Biochemist: The target is the addiction module toxin RelE from Bacillota.

Target sequence: MNKITFESYKRKNGHDEFIEWIQKLPKKDSAKLLRIIKETEVNGMLVAQRLKWVKKIDTNLYELRSKVGSNIQRAIYFHVVNGRYVITHGFTKKNAKTPLHEIEHAKEIRKEWYNHEN

Starting nanobody, numbered sequentially: QVQLQESGGGLVQAGGSLRLSCAASGQTSSLFAMGWFRQAPGKEREFVALIFLIVPETYYADSVQGRFTISRDNAETTVYLQMNSLKPEDTAVYYCAASSSLRFYREESFDYWGQGTQVTVSS

Computed backbone of the complex, before any changes:
């Protein structure tokens, strides 16, 4: 079975939006989201989809989904090649749908990633 | 910028226990995760265990699950590997590693490495 891996996008200046964001969350929320990411890597995307840990939100854009009580956290990611996935950033969900500006931000990071990766 | 110093390796009989320590110094506030890898003679270096420094989440290789426990002190500068029910197959040089990025399993994801400590398990 192909092993999948997640990584977070790190800019040339060393900033990693996802890591900076997740470190500021309540500890239970951070722990839950990291567990879901780890379990998605272990169990694969089909299982993660069935358990509603992940959802497609646009062309080659997906979100990792976690909840602790009323706190709803999302991490947007895209697929690169083989089992490799890149997390663009995370946000706390306040509305029923993922806000358009979060999707647009993820697309900007994805474009930036492709321009800098090669 | 970050230095890692392992200690606690040695010779132990099969079925015994050993506790490894890894002290991190320098700019440790940038670290996201710390973990252990090992390399047995004639084999490639392999993942053993990982702990996140921002939350108490841990991850283990299948070969050590249930026997090894990774932990850290409250100061977040020292990580431990408690190794119980040791087998001759656990004989290896154990390396401490630390990372400032989110990548699991892959030794390429770890920015800092210790020099290693030998663990030898005799029959």

Structural biologist: Every structure and binding change discussed here comes from computation, not from measurement.

Biochemist: What does S101L do in the nanobody's CDR3?

Structural biologist: It ranks worse than the starting design, which remains our reference. Serine only grazes target I19, and with leucine the complex cannot be modelled reliably. The site may lack room for a larger side chain.

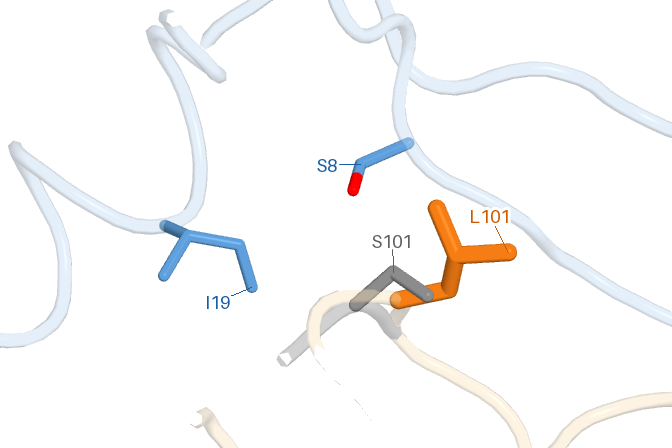
S101L near target S8 and I19, with the old side chain gray, the new one orange and target residues blue. The close-ups each come from a single predicted structure, whose polar contacts are dashed; the text follows the consensus of the predictions, so the two can differ.

Biochemist: And R103M, in the same loop?

Structural biologist: It is predicted to be tolerated, without a gain, so the reference stands. Arginine forms a salt bridge with target E7 but also lies near the positively charged R84. Methionine just brushes target F6, so losing both attraction and repulsion may even out.

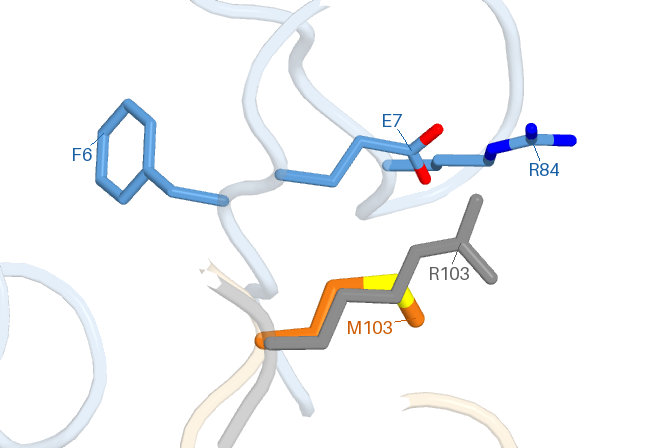
R103M with target F6, E7 and R84.

Biochemist: How about Y105W, also in CDR3?

Structural biologist: Predicted affinity is about the same, and tyrosine stays. It skims target E41 and V42, whereas tryptophan rests against K3 and T5 and hydrogen-bonds to E41. Added contacts need not improve a design.

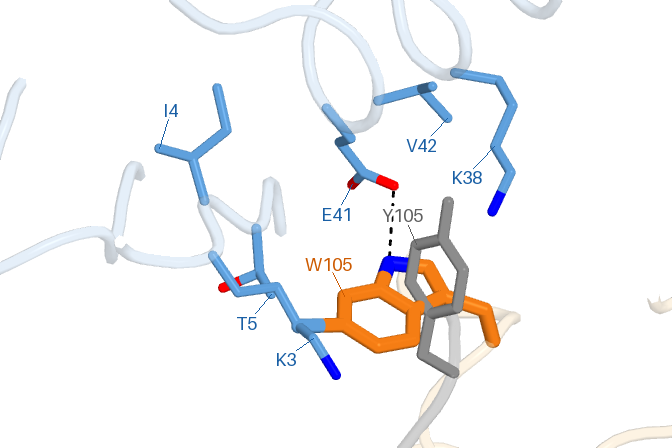
Y105W with target K3, T5, E41 and V42.

Biochemist: What happens with F32L in CDR1?

Structural biologist: It is predicted to weaken binding and is dropped. Phenylalanine covers target I19, I22 and L34, a hydrophobic patch on the helices, while leucine reaches only I19. Contacts gained by binder V55 and L102 apparently cannot make up for the ring.

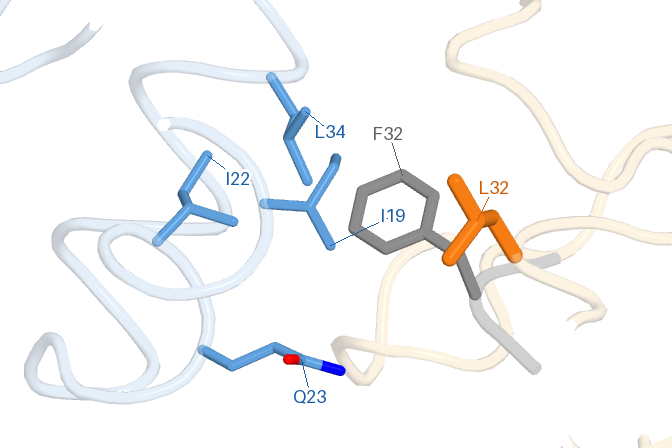
F32L with target I19, I22 and L34.

Biochemist: What about L102Y+F104L in CDR3?

Structural biologist: This mutant ranks better and becomes the reference. L102 leans on target F18; tyrosine instead meets F6, L34 and I37 and hydrogen-bonds to E41, with a backbone hydrogen bond to S8. Position 104, formerly against target I37 and E41, now hardly reaches E41. Tyrosine suits a hydrophobic site with a polar rim, but the two changes share the credit.

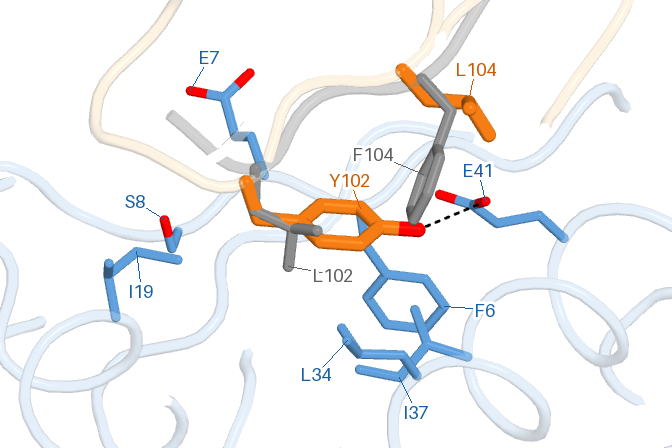
L102Y+F104L with target F6, S8, L34, I37 and E41.

Biochemist: And F52P+S101F+Y102N, across CDR2 and CDR3?

Structural biologist: Together they are predicted to be severely damaging, so none is kept. In the reference, F52 touches target L34, S101 hydrogen-bonds to D16, and Y102 makes the contacts just described. The mutant has no trustworthy binding arrangement, and we cannot single out a culprit from it.

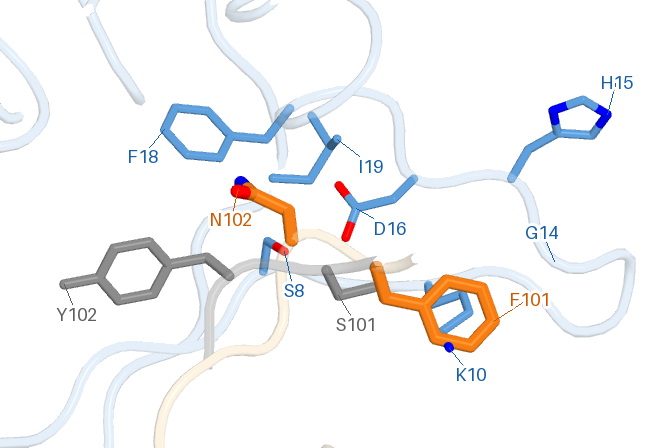
Y102N and S101F laid onto the reference's pose, near target S8, D16, F18 and I19.

Biochemist: How does I54K+V55I+S100T fare?

Structural biologist: It is predicted to bind more tightly, and all three changes carry forward. In CDR2, position 54 gives up target I22 but keeps Q23 and a backbone hydrogen bond to K27. I55 adds target I22 and L34 to valine's S30 and A31, while T100 in CDR3 preserves the hydrogen bond to target K10. Fuller hydrophobic coverage by isoleucine is a plausible reason, though its effect isn't isolated.

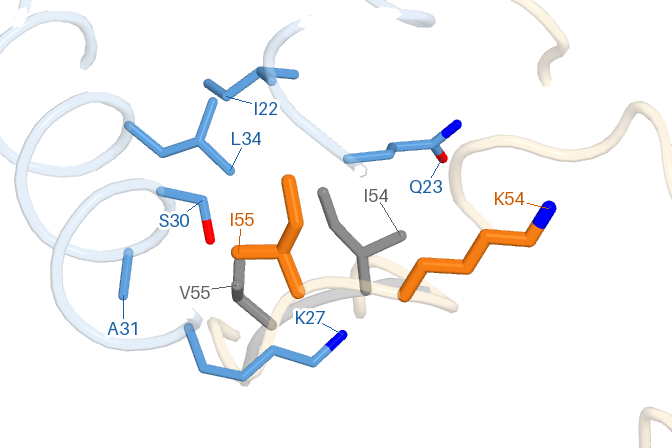
V55I and I54K with target I22, Q23, K27, S30, A31 and L34.

Biochemist: What does F32Y do?

Structural biologist: It ranks far worse, leaving the reference in place. Phenylalanine lies against target I19, I22 and Q23, but the tyrosine mutant yields no dependable model of the complex. A hydroxyl may be hard to accommodate on this largely greasy surface.

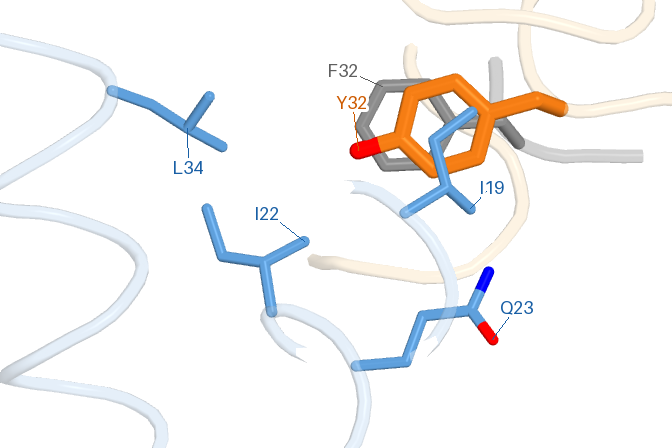
F32Y with target I19, I22, Q23 and L34.

Biochemist: And R103S?

Structural biologist: Predicted affinity is higher, making this the reference. Serine gives up arginine's salt bridge with target E7 and only brushes F6. However, binder R106 now pairs with E7, and L104 settles against target K38 and E41. Since methionine was neutral in the starting design, serine's small size may matter, letting its neighbours move in.

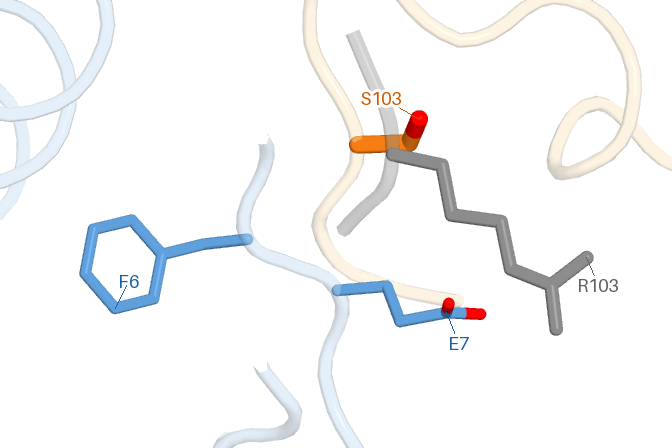
R103S with target F6 and E7.

Biochemist: What comes of S101D?

Structural biologist: It is predicted to weaken binding greatly, so serine stays. Serine sits lightly against target S8, D16 and I19. Aspartate puts a negative charge beside D16, and repulsion is the likely cost. Binder Y102 also loses its contact with target F18.

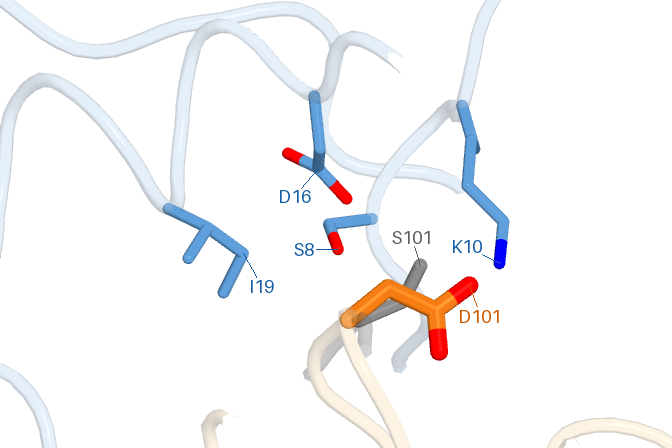
S101D with target S8, K10, D16 and I19.

Biochemist: How about Y105F?

Structural biologist: It ranks about level with the reference and isn't adopted. Phenylalanine retains tyrosine's contacts with target E41 and V42 and adds K3. The hydroxyl seems dispensable, and the position accepts each aromatic ring tried.

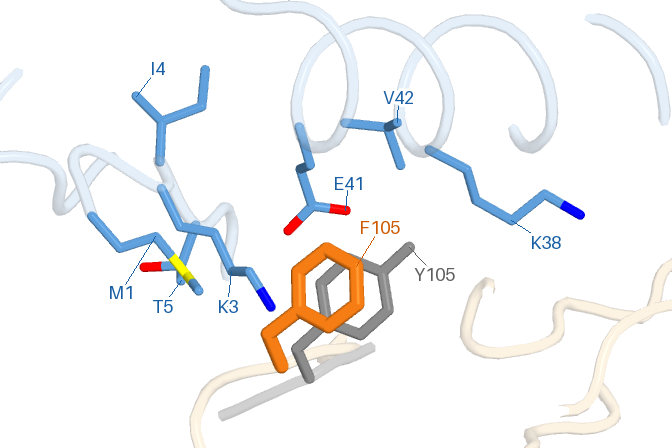
Y105F with target K3, E41 and V42.

Biochemist: What does F32Y do now that the reference carries S103?

Structural biologist: It is again predicted to be highly damaging and is discarded. Tyrosine keeps target I19 and Q23 but lets go of I22 and L34. Binder I55 also loses target S30 and A31, and Y102 its hydrogen bond to E41. The hydroxyl seems to unsettle the interface well beyond its own site.

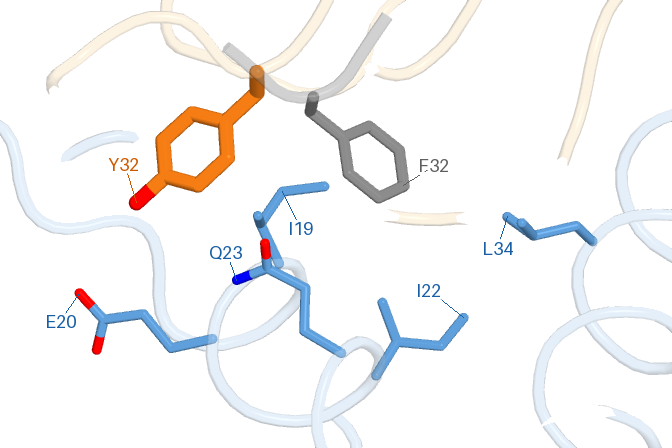
F32Y with target I19, I22, Q23 and L34.

Biochemist: And F52P by itself?

Structural biologist: It is predicted to be advantageous and joins the reference. Proline scarcely reaches target L34, which phenylalanine rested against. Binder P56 gains target A31, but F32 loses I22 and Q23, and Y102 loses F18. The contacts don't explain the gain; proline might favor a useful CDR2 shape. This suggests that the earlier loss with F52P+S101F+Y102N involved the CDR3 changes.

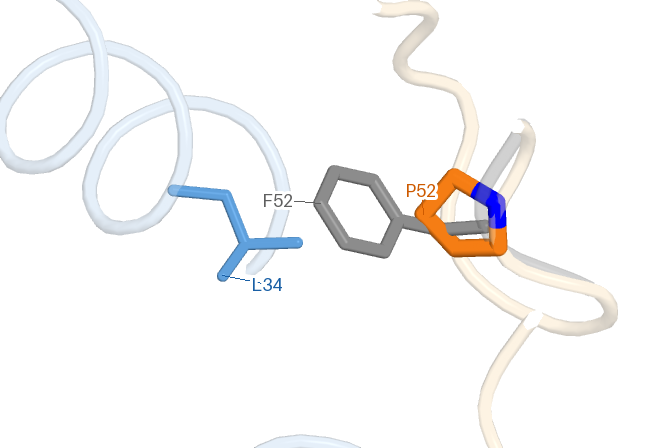
F52P with target L34.

Biochemist: What about A33G in CDR1?

Structural biologist: Predicted affinity is lower, so alanine is retained. Neither residue touches the target consistently, so contacts offer no explanation. Glycine could loosen the backbone next to binder F32.

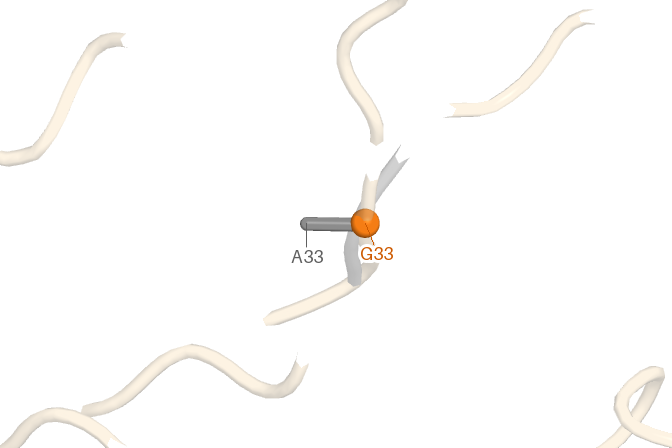
A33G, with no target residue close enough to draw.

Biochemist: How does S101T compare?

Structural biologist: It is predicted to be tolerated but no better, and the reference is unchanged. Serine's hydrogen bond to target D16 gives way to threonine's contact with K10, while binder S109 gains a hydrogen bond to target E7. Given the leucine and aspartate results, this site appears to prefer small, uncharged polar residues.

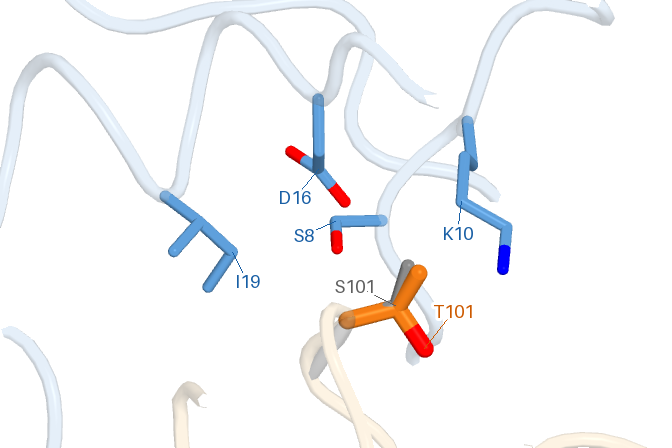
S101T with target S8, K10, D16 and I19.

Biochemist: And S109L, further along CDR3?

Structural biologist: Predicted binding is essentially unchanged, so it isn't kept. Serine grazes target E7 and leucine presses more fully against it, but a hydrocarbon side chain presumably has little to offer a glutamate.

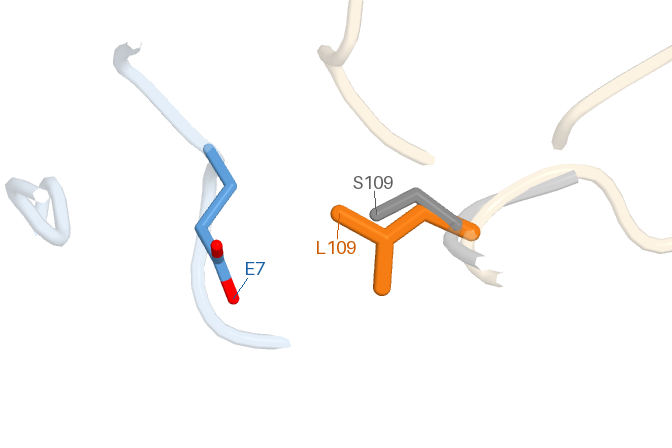
S109L with target E7.

Biochemist: What about S109T?

Structural biologist: It also ranks about the same, and serine remains. Threonine makes the same slight contact with target E7, while binder E57 picks up target L34. Position 109 looks peripheral.

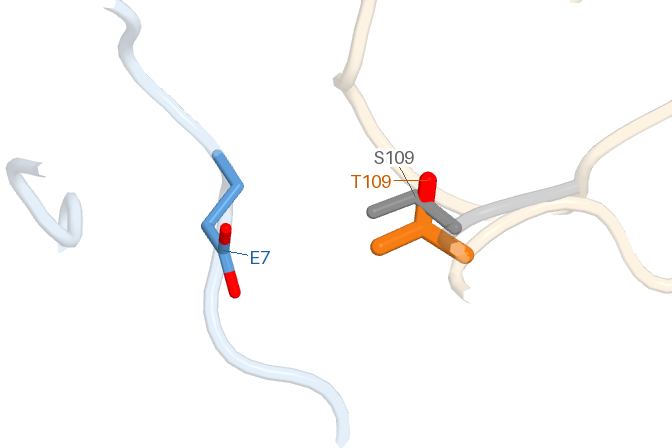
S109T with target E7.

Biochemist: What does S99I do, near the start of CDR3?

Structural biologist: It is predicted to strengthen binding and becomes the reference. Neither serine nor isoleucine makes lasting contact with the target. Binder E57 gains target L34, but that also happened with S109T, to no benefit. The contacts leave this unexplained; isoleucine may support the loop from within.

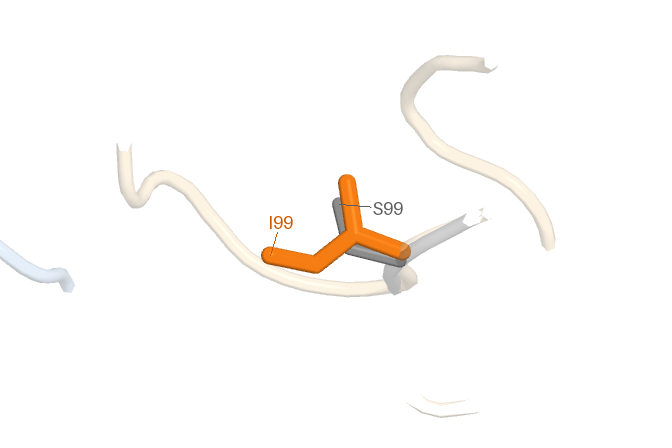
S99I, with no target residue close enough to draw.

Biochemist: Which design comes out best overall?

Structural biologist: The one carrying F52P+I54K+V55I+S99I+S100T+L102Y+R103S+F104L. It ranks far better than the start, and its interface is modelled with confidence.

Its sequence: QVQLQESGGGLVQAGGSLRLSCAASGQTSSLFAMGWFRQAPGKEREFVALIPLKIPETYYADSVQGRFTISRDNAETTVYLQMNSLKPEDTAVYYCAAITSYSLYREESFDYWGQGTQVTVSS

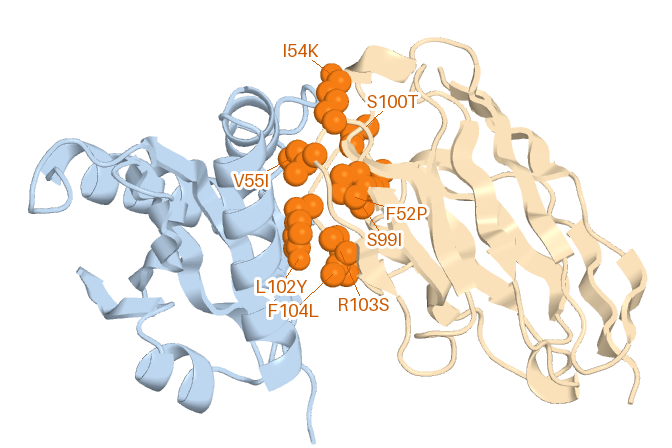
The whole final complex, with the target pale blue, the binder pale orange and side chains that differ from the start as orange spheres.

Biochemist: So what does this target want from a binder?

Structural biologist: The predictions favor hydrophobic coverage of its helices. Binder F32 sits on target I19 and L34, and I55 spans I22, Q23, S30, A31 and L34. Binder Y102 supplies a ring for target F6, F18, L34 and I37, along with hydrogen bonds to S8 and E41.

Around that core, the model places complementary polar groups: binder E57 with target R35, R106 with E7, and T100 and D111 with K10. It also favors serine at binder position 103, proline at 52 and isoleucine at 99, probably through indirect effects, while 105 accepts different aromatic rings and 109 is permissive.

The predictions argue against leucine or tyrosine at binder position 32 and glycine at 33. Position 101 does best small and uncharged, avoiding both bulk and a negative charge beside target D16.